# Side-chain substitutions in a minibinder against a PknH-like domain

The target was a PknH-like extracellular domain-containing protein from Micrococcaceae, and the sequence used may represent a single domain of it. The site combined a largely nonpolar face of β-strands with neighbouring helices and loops.

Target sequence: MVGQVRDSADRRLTVLPAVDITKTLDQTKTMLASIDVKPAECKELAAASAVPNVDGATMAIGMSTDAGTGAATALSLIAGLDQSLLGKVASSADQLAKCSSMTMTASGMEVSVTVKALQGVGSVPGVFAYRTDATLPDGRTQSTVTAQAVQQGVVLTSVASGGASEDDAVQRAGALLDSAAALVK

Starting binder, 68 residues: QFVAFLLELLLTGYSLFGKKILKKKKIEKLSEEEVDKELRKMAGGNEPMFKVLKQMFKIIRRVIKENN

In silico complex, binder last:
Amino acid sequence: MVGQVRDSADRRLTVLPAVDITKTLDQTKTMLASIDVKPAECKELAAASAVPNVDGATMAIGMSTDAGTGAATALSLIAGLDQSLLGKVASSADQLAKCSSMTMTASGMEVSVTVKALQGVGSVPGVFAYRTDATLPDGRTQSTVTAQAVQQGVVLTSVASGGASEDDAVQRAGALLDSAAALVK
Amino acid sequence: QFVAFLLELLLTGYSLFGKKILKKKKIEKLSEEEVDKELRKMAGGNEPMFKVLKQMFKIIRRVIKENN
Repeated sequence: MVGQVRDSADRRLTVLPAVDITKTLDQTKTMLASIDVKPAECKELAAASAVPNVDGATMAIGMSTDAGTGAATALSLIAGLDQSLLGKVASSADQLAKCSSMTMTASGMEVSVTVKALQGVGSVPGVFAYRTDATLPDGRTQSTVTAQAVQQGVVLTSVASGGASEDDAVQRAGALLDSAAALVK
Repeated sequence: QFVAFLLELLLTGYSLFGKKILKKKKIEKLSEEEVDKELRKMAGGNEPMFKVLKQMFKIIRRVIKENN
């Protein structure tokens, strides 16, 4: 299914092998256990975001990049989550409000993260979208736009970064989410 | 929320590595030891972070190759 989705430039997504998804999730969980998060209550939010600890669920991830513009877009689909976890996905907006500014520290390296909710992203009913801005230790910033929705029990997540502008990233994230939702019937 | 962080990490990896990987397609490929040295430097001595960066580098290199 992820391989059938096209980005806003009608480009096919590169589908990540399942073994790479699993390995990356495991390694990310270990990394998150090794960092300090301030405020401390926000560490739970970050950990829940990184590793779905869900037996029986299936996850597919596809990614598209554009070397000419620096644009990158990724999509994930998760099926098979139980109602408790689906409910947590649906209530993410409340959690975001509590953790809109965070500092993450590992081995003396510090990353500042801010998260801001966005409106009007894509057209899927109930979509939850936000912009994440990270300031790296060397002063570089990384910004992403995330759009997430639940449709037919499937958690759809699109993330976009780079390209011509932030508005372009917002449009790409929304369009990819809409395309994925159209395939989930 | 929970899978969104993974996707955000992948796109961050593209931002960190993408231009270097694309530039290297026109030059000789880096040895595995040279890549490991750069990734350990980025990780600041944190072994779990190094492992994540190495996995992200592998994935991003594949994505760039297949998209081009």

The binder's N-terminal loop lay beside target S49 and A50, its first helix crossed the strands, and its third helix ran along the target surface from T14 to M31. All structures were computed, and every statement about binding is a prediction from those models, not a measurement. Each variant was built on, and compared with, the best design so far, called the incumbent. Substitutions always refer to the binder.

## 1. E8L+A43F

Binder E8, in the first helix, hydrogen-bonded to target T132 and T146 and rested on V159, while A43, in the second helix, only grazed target M109. Replacing both gave a predicted loss, and the variant could not be placed reliably on the target. Leucine cannot hydrogen-bond to threonine hydroxyls, which offers one explanation, although the bulky phenylalanine may also have interfered.

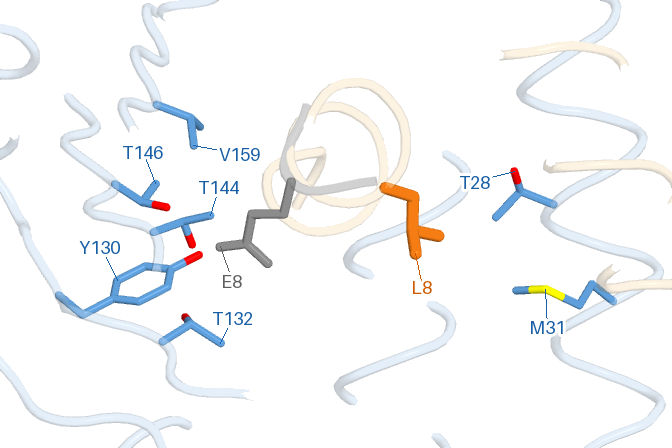
E8L, with the variant laid onto the earlier pose near target Y130, T132, T146 and V159; the old side chain is gray, the new one orange and target residues blue. The close-ups each come from a single predicted structure, whose polar contacts are dashed; the text follows the consensus of the predictions, so the two can differ.

## 2. E8S+M49A

The same glutamate was shortened, along with binder M49, which lay against target M31 from the third helix. Computed binding went down, again without a dependable pose. Serine is polar but may be too short to reach the threonines, and alanine offers little nonpolar surface. The losses shared the removal of E8, though neither variant isolated it.

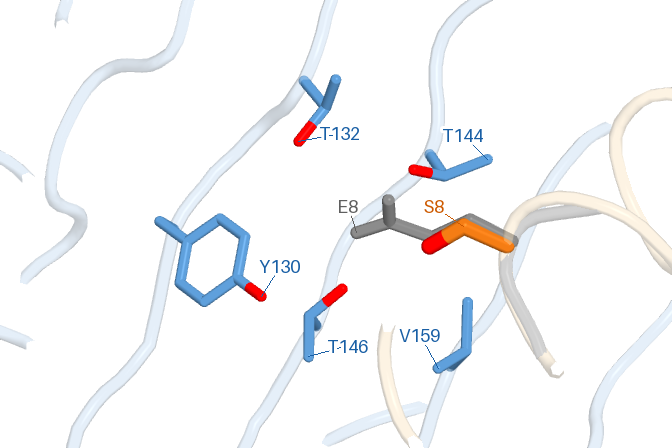
E8S beside target Y130, T132, T144, T146 and V159.

## 3. L7N+E66Q

Binder L7 sat on the target's strands among I61, A74, L75, S76, T157 and V159, and E66 touched target T14. The prediction hardly moved. N7 kept contact with target A74 and V159 and hydrogen-bonded to S76 and the T157 backbone, while Q66 stayed on T14. The new polar bonds may have offset the lost packing.

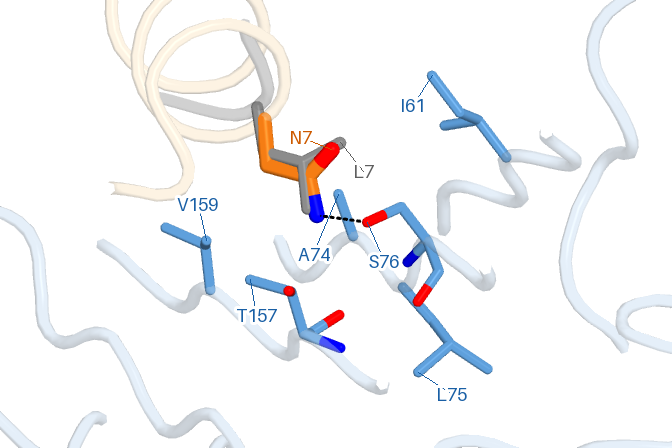
L7N among target I61, A74, L75, S76, T157 and V159.

## 4. P48V+M49L

In the third helix, binder P48 contacted target T30 and M31, and M49 also met M31. Predicted binding held level. V48 preserved the proline's contacts, whereas L49 only brushed target M31, which binder F5 now reached. This patch seemed tolerant of different nonpolar shapes.

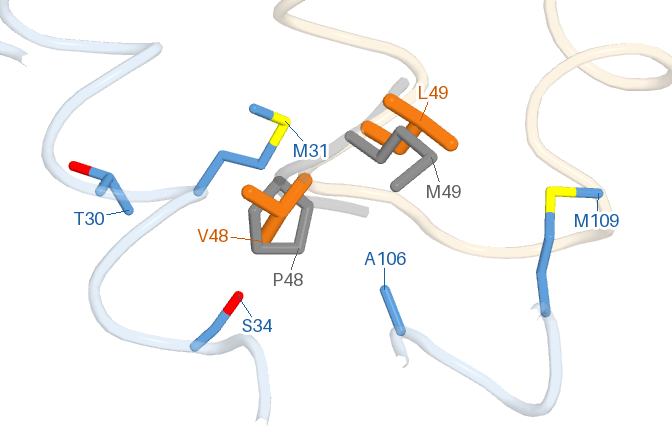
P48V+M49L near target T30, M31 and S34.

## 5. F2L

Binder F2 nestled against target A48, L81 and V89, with a main-chain hydrogen bond to A50. Leucine brought neither a predicted gain nor a loss. It touched target V51 and bonded instead to the S49 backbone, suggesting that the loop could rearrange around a smaller hydrophobic residue.

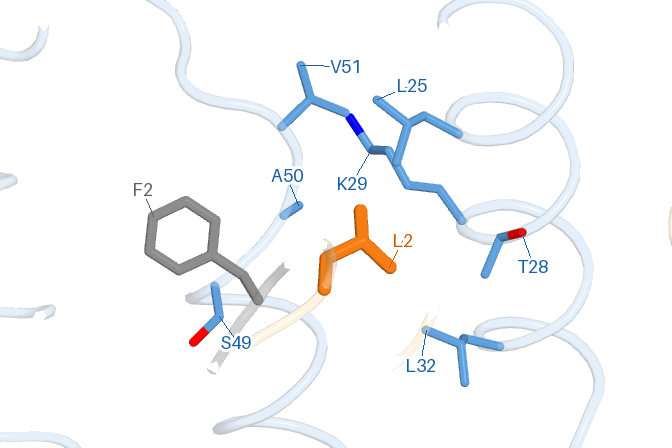
F2L beside target S49, A50 and V51.

## 6. E66D

Near the binder's C-terminus, E66 leaned on target T14. Shortening it left computed binding essentially unchanged. Aspartate made the same contact, as glutamine had, so the position appeared to make few demands on length or charge.

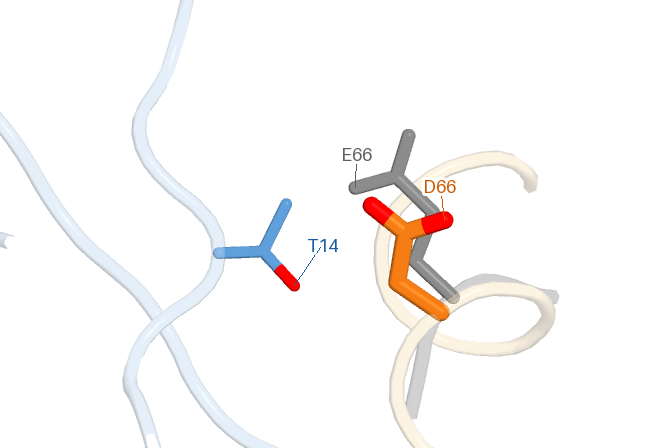
E66D next to target T14.

## 7. Q1S+Y14K

Binder Q1 touched target L45, S49 and S92, and its backbone bonded to S49 and Q148. In the first helix, Y14 covered target M63, T65, G70 and A72. The variant was predicted to bind about as well as the incumbent. The pose shifted, with S1 bonding to the target S49 backbone and K14 to that of G70. The contacts did not explain why so much packing could be shed without a penalty.

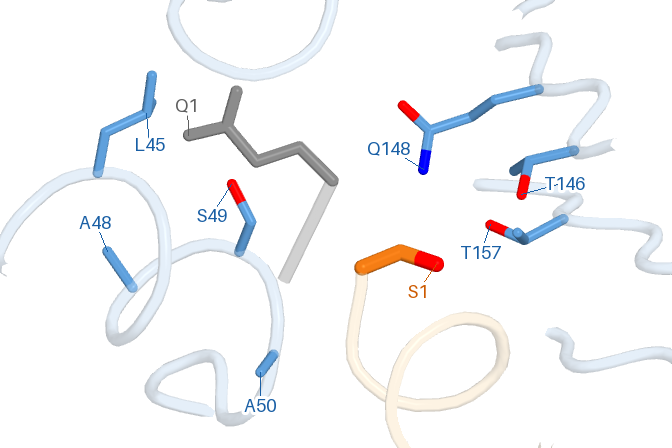
Q1S near target L45, S49 and Q148.

## 8. V3L

Binder V3 paired its backbone with target S49 and pressed against M59, S76, I78 and T157. Leucine produced a predicted gain and was carried forward as the new incumbent. L3 retained the backbone bond and the contact with target I78 while reaching V155. Binder Q1 also met target Y130, and the F2 backbone bonded to Q148. The longer side chain probably suited this hydrophobic patch and reseated the loop.

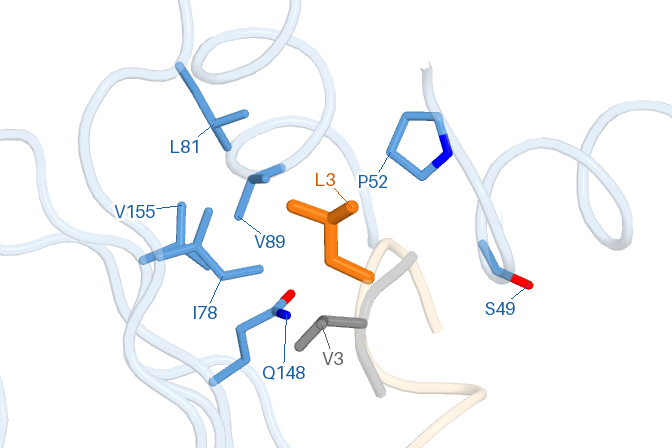
V3L with target S49, I78, Q148 and V155.

## 9. L6I

Binder L6 rested on target T24, L25 and I61. Its isomer made no appreciable difference to computed binding. I6 touched the same residues, so either branching pattern apparently fitted.

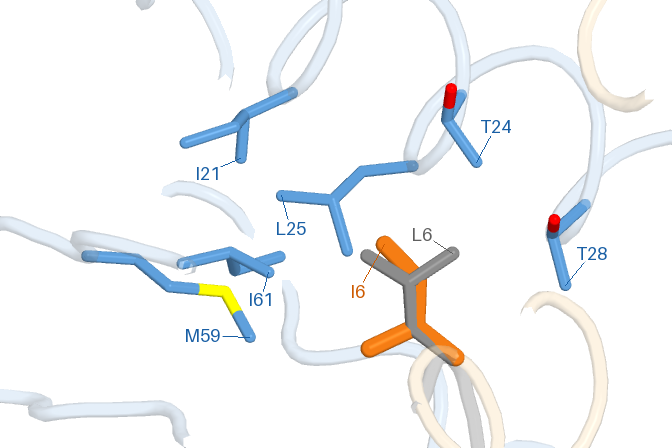
L6I against target T24, L25 and I61.

## 10. F2L+E8K

In the incumbent, binder F2 contacted target A48, K88 and V89, and its backbone bonded to Q148. E8 hydrogen-bonded to target Y130 and T146. The predicted loss was large. L2 touched only target A50, and K8 kept a bond to Y130 but merely lay against T146. F2L alone had been neutral, which implicated the exchange of a hydrogen-bond acceptor for a positively charged donor at position 8. That earlier test preceded V3L, however, so F2L may have contributed here.

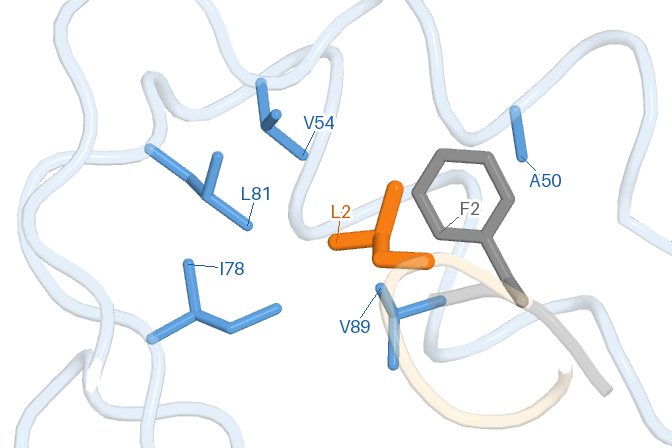
F2L, with the old binder laid onto the new pose, near target A50, I78, L81 and V89.

## 11. N67Y

Binder N67 hydrogen-bonded to target T14 and to both the side chain and backbone of T65. With tyrosine, computed binding went down. Y67 lay against target R11 and S64 and bonded to the R12 backbone. The ring was probably too large to bridge the threonines as the compact amide had.

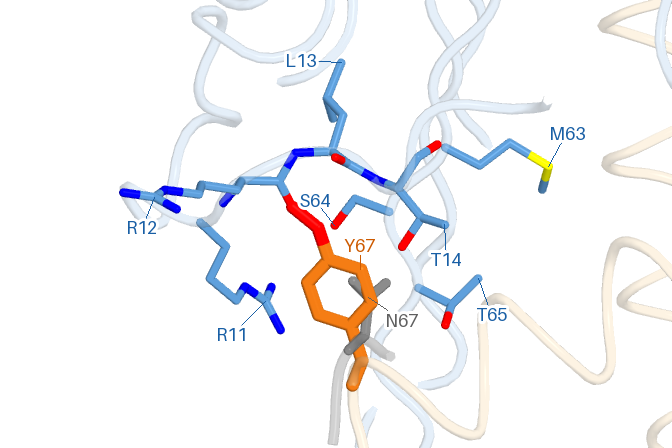
N67Y among target R11, R12, T14, S64 and T65.

## 12. K19E+Q55R

Binder K19 skimmed target Q142, while Q55 hydrogen-bonded to target D20 and T24 and touched K23. No net change was predicted. E19 formed a salt bridge with target R140, and R55 formed one with D20 and bonded to Q27. However, R55 approached the like-charged target K23, and binder K58 and R62 lost their own bridges to D20. These effects may have cancelled.

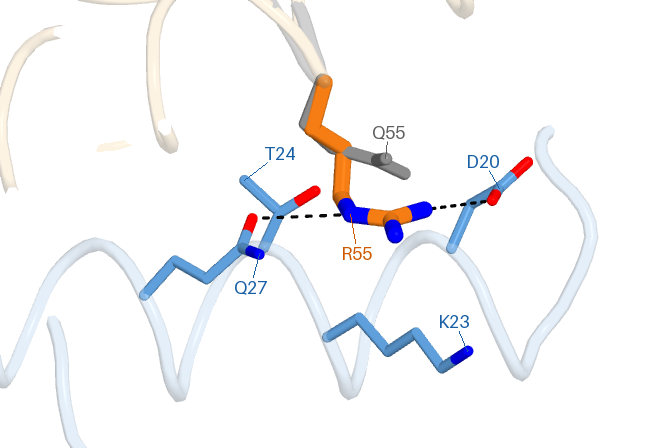
Q55R beside target D20, K23, T24 and Q27.

## 13. S15N+V52L

Binder S15 hydrogen-bonded to target Q142, and V52 sat against target Q27 and M31. Computed binding went up, and both substitutions entered the incumbent. L52 extended its packing to target T28, whereas N15 lost the hydrogen bond and made only glancing contacts. Elsewhere, binder L10 reached target M63 and Q55 reached Q27. Better filling by leucine was a plausible cause, but neither substitution was tested alone.

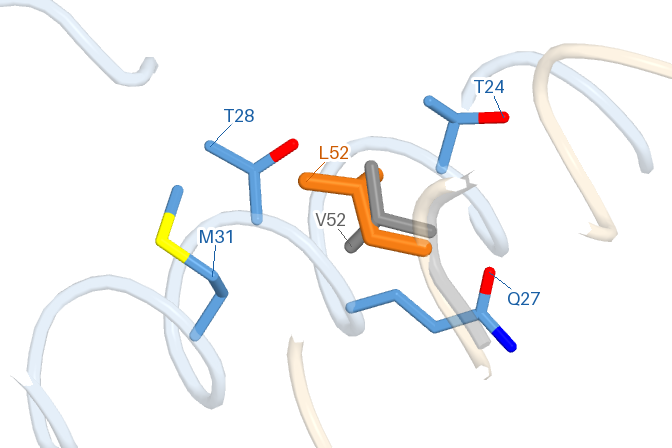
V52L against target T24, Q27, T28 and M31.

## 14. N46H

From the loop before the third helix, binder N46 bonded to target S34 and touched A106. Histidine left the prediction about where it was. It retained both interactions and added contact with target S107 and a bond to the S34 backbone, perhaps too peripheral to matter.

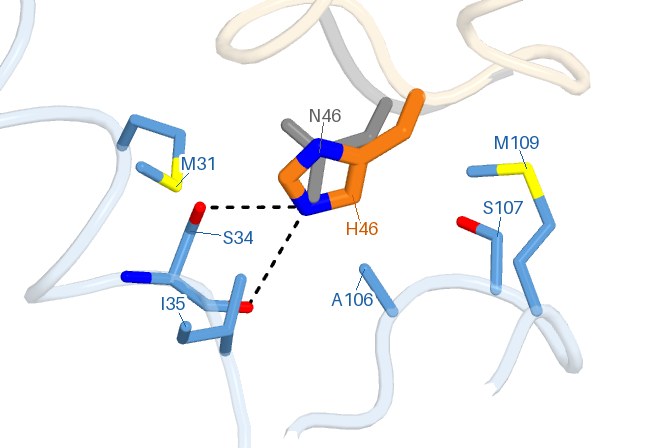
N46H near target S34, A106 and S107.

## 15. L16E+G18R

In the first helix, binder L16 touched target L136 and Q142, and G18 had no lasting contact. The pair yielded a predicted gain and became part of the incumbent. E16 stayed against target L136 while forming a salt bridge with R140 and a hydrogen bond with Q142. R18 reached the target A67 backbone and G70, and binder N15 now bonded to Q142. Glutamate plausibly complemented this partly basic edge, although arginine added contacts too and may have stabilized the helix relative to glycine.

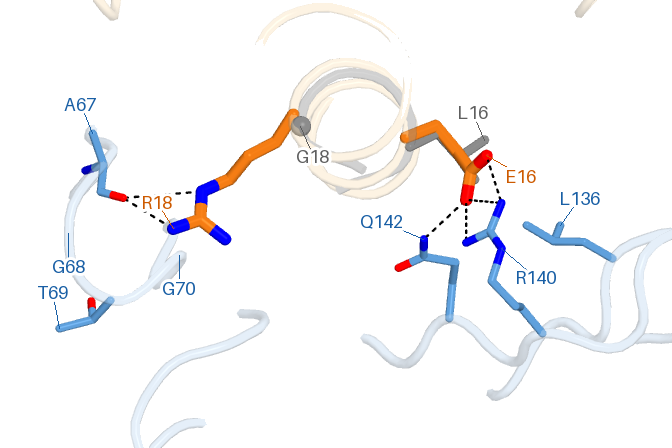
L16E+G18R with target A67, G70, L136, R140 and Q142.

## 16. Q1N+E16L

Binder Q1 now lay against target L96 and Y130, and E16 engaged target L136, R140 and Q142. Computed binding fell sharply. N1 bonded to target S92 and kept Y130 but lost L96. Binder L16 retained only packing on target Q142, from which N15 disengaged. Loss of this polar network was a likely cause, though the shorter N-terminal residue could have shared responsibility.

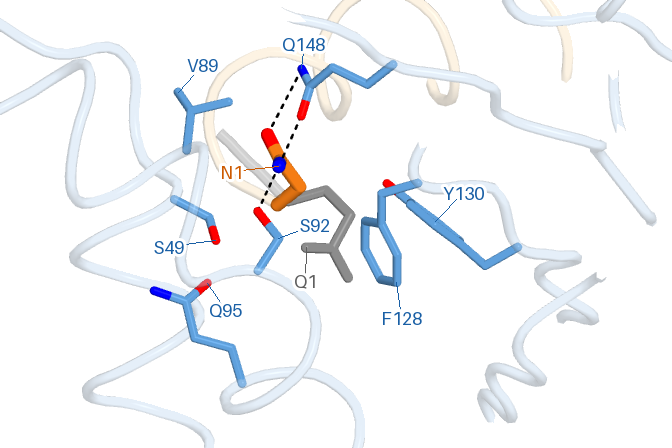
Q1N near target S92, Y130 and Q148.

## 17. L52N+Q55H

Binder L52 covered target Q27, T28 and M31, while Q55 bonded to target D20 and T24. The result was a predicted loss. N52 hydrogen-bonded to target T28 and the Q27 backbone, and H55 to T24 and the D20 backbone. Meanwhile, binder P48 left target M31, and K58 lost its bridge to D20. The new bonds probably did not repay the weaker hydrophobic packing and lost charge pair, but the substitutions could not be separated.

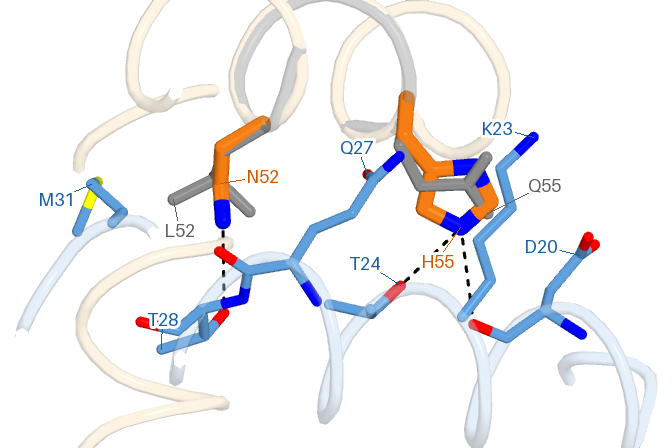
L52N+Q55H along target D20, K23, T24, Q27, T28 and M31.

## The final design and the target's preferences

The best design came from variant 15 and carried V3L+S15N+L16E+G18R+V52L. Its modelled interface was confident, and its predicted binding was far better than that of the starting design.

Final sequence: QFLAFLLELLLTGYNEFRKKILKKKKIEKLSEEEVDKELRKMAGGNEPMFKLLKQMFKIIRRVIKENN

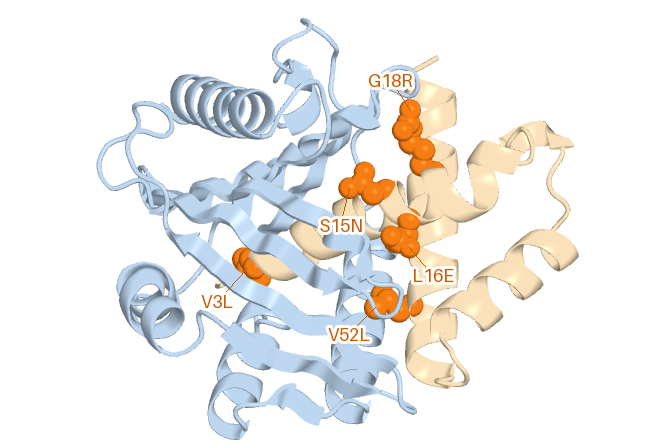
The final complex, with the target pale blue, the binder pale orange and side chains that differ from the start as orange spheres.

The predictions favored leucine at binder position 3, against target I78 with its backbone paired to S49, the only gain traced to a single substitution. Binder F5, L6, L7 and L11 supplied the central nonpolar contacts, although position 7 accepted an asparagine that found hydrogen-bond partners. Leucine at position 52 appeared to suit target Q27, T28 and M31.

Around this core, the models favored specific polar side chains on the binder: glutamate at position 8 for target Y130 and T146, glutamate at 16 for R140 and Q142, and asparagine at 67 for T14 and T65. Binder N15 and R18 accompanied predicted gains, while Q55 and K58 engaged target D20. Positions 6, 46, 48 and 66 tolerated the replacements tried.

The predictions argued against tyrosine at position 67 and, on evidence from paired substitutions, against replacing E8, E16 or L52. Additional hydrogen bonds or salt bridges brought no assured predicted gain, particularly when existing interactions were displaced.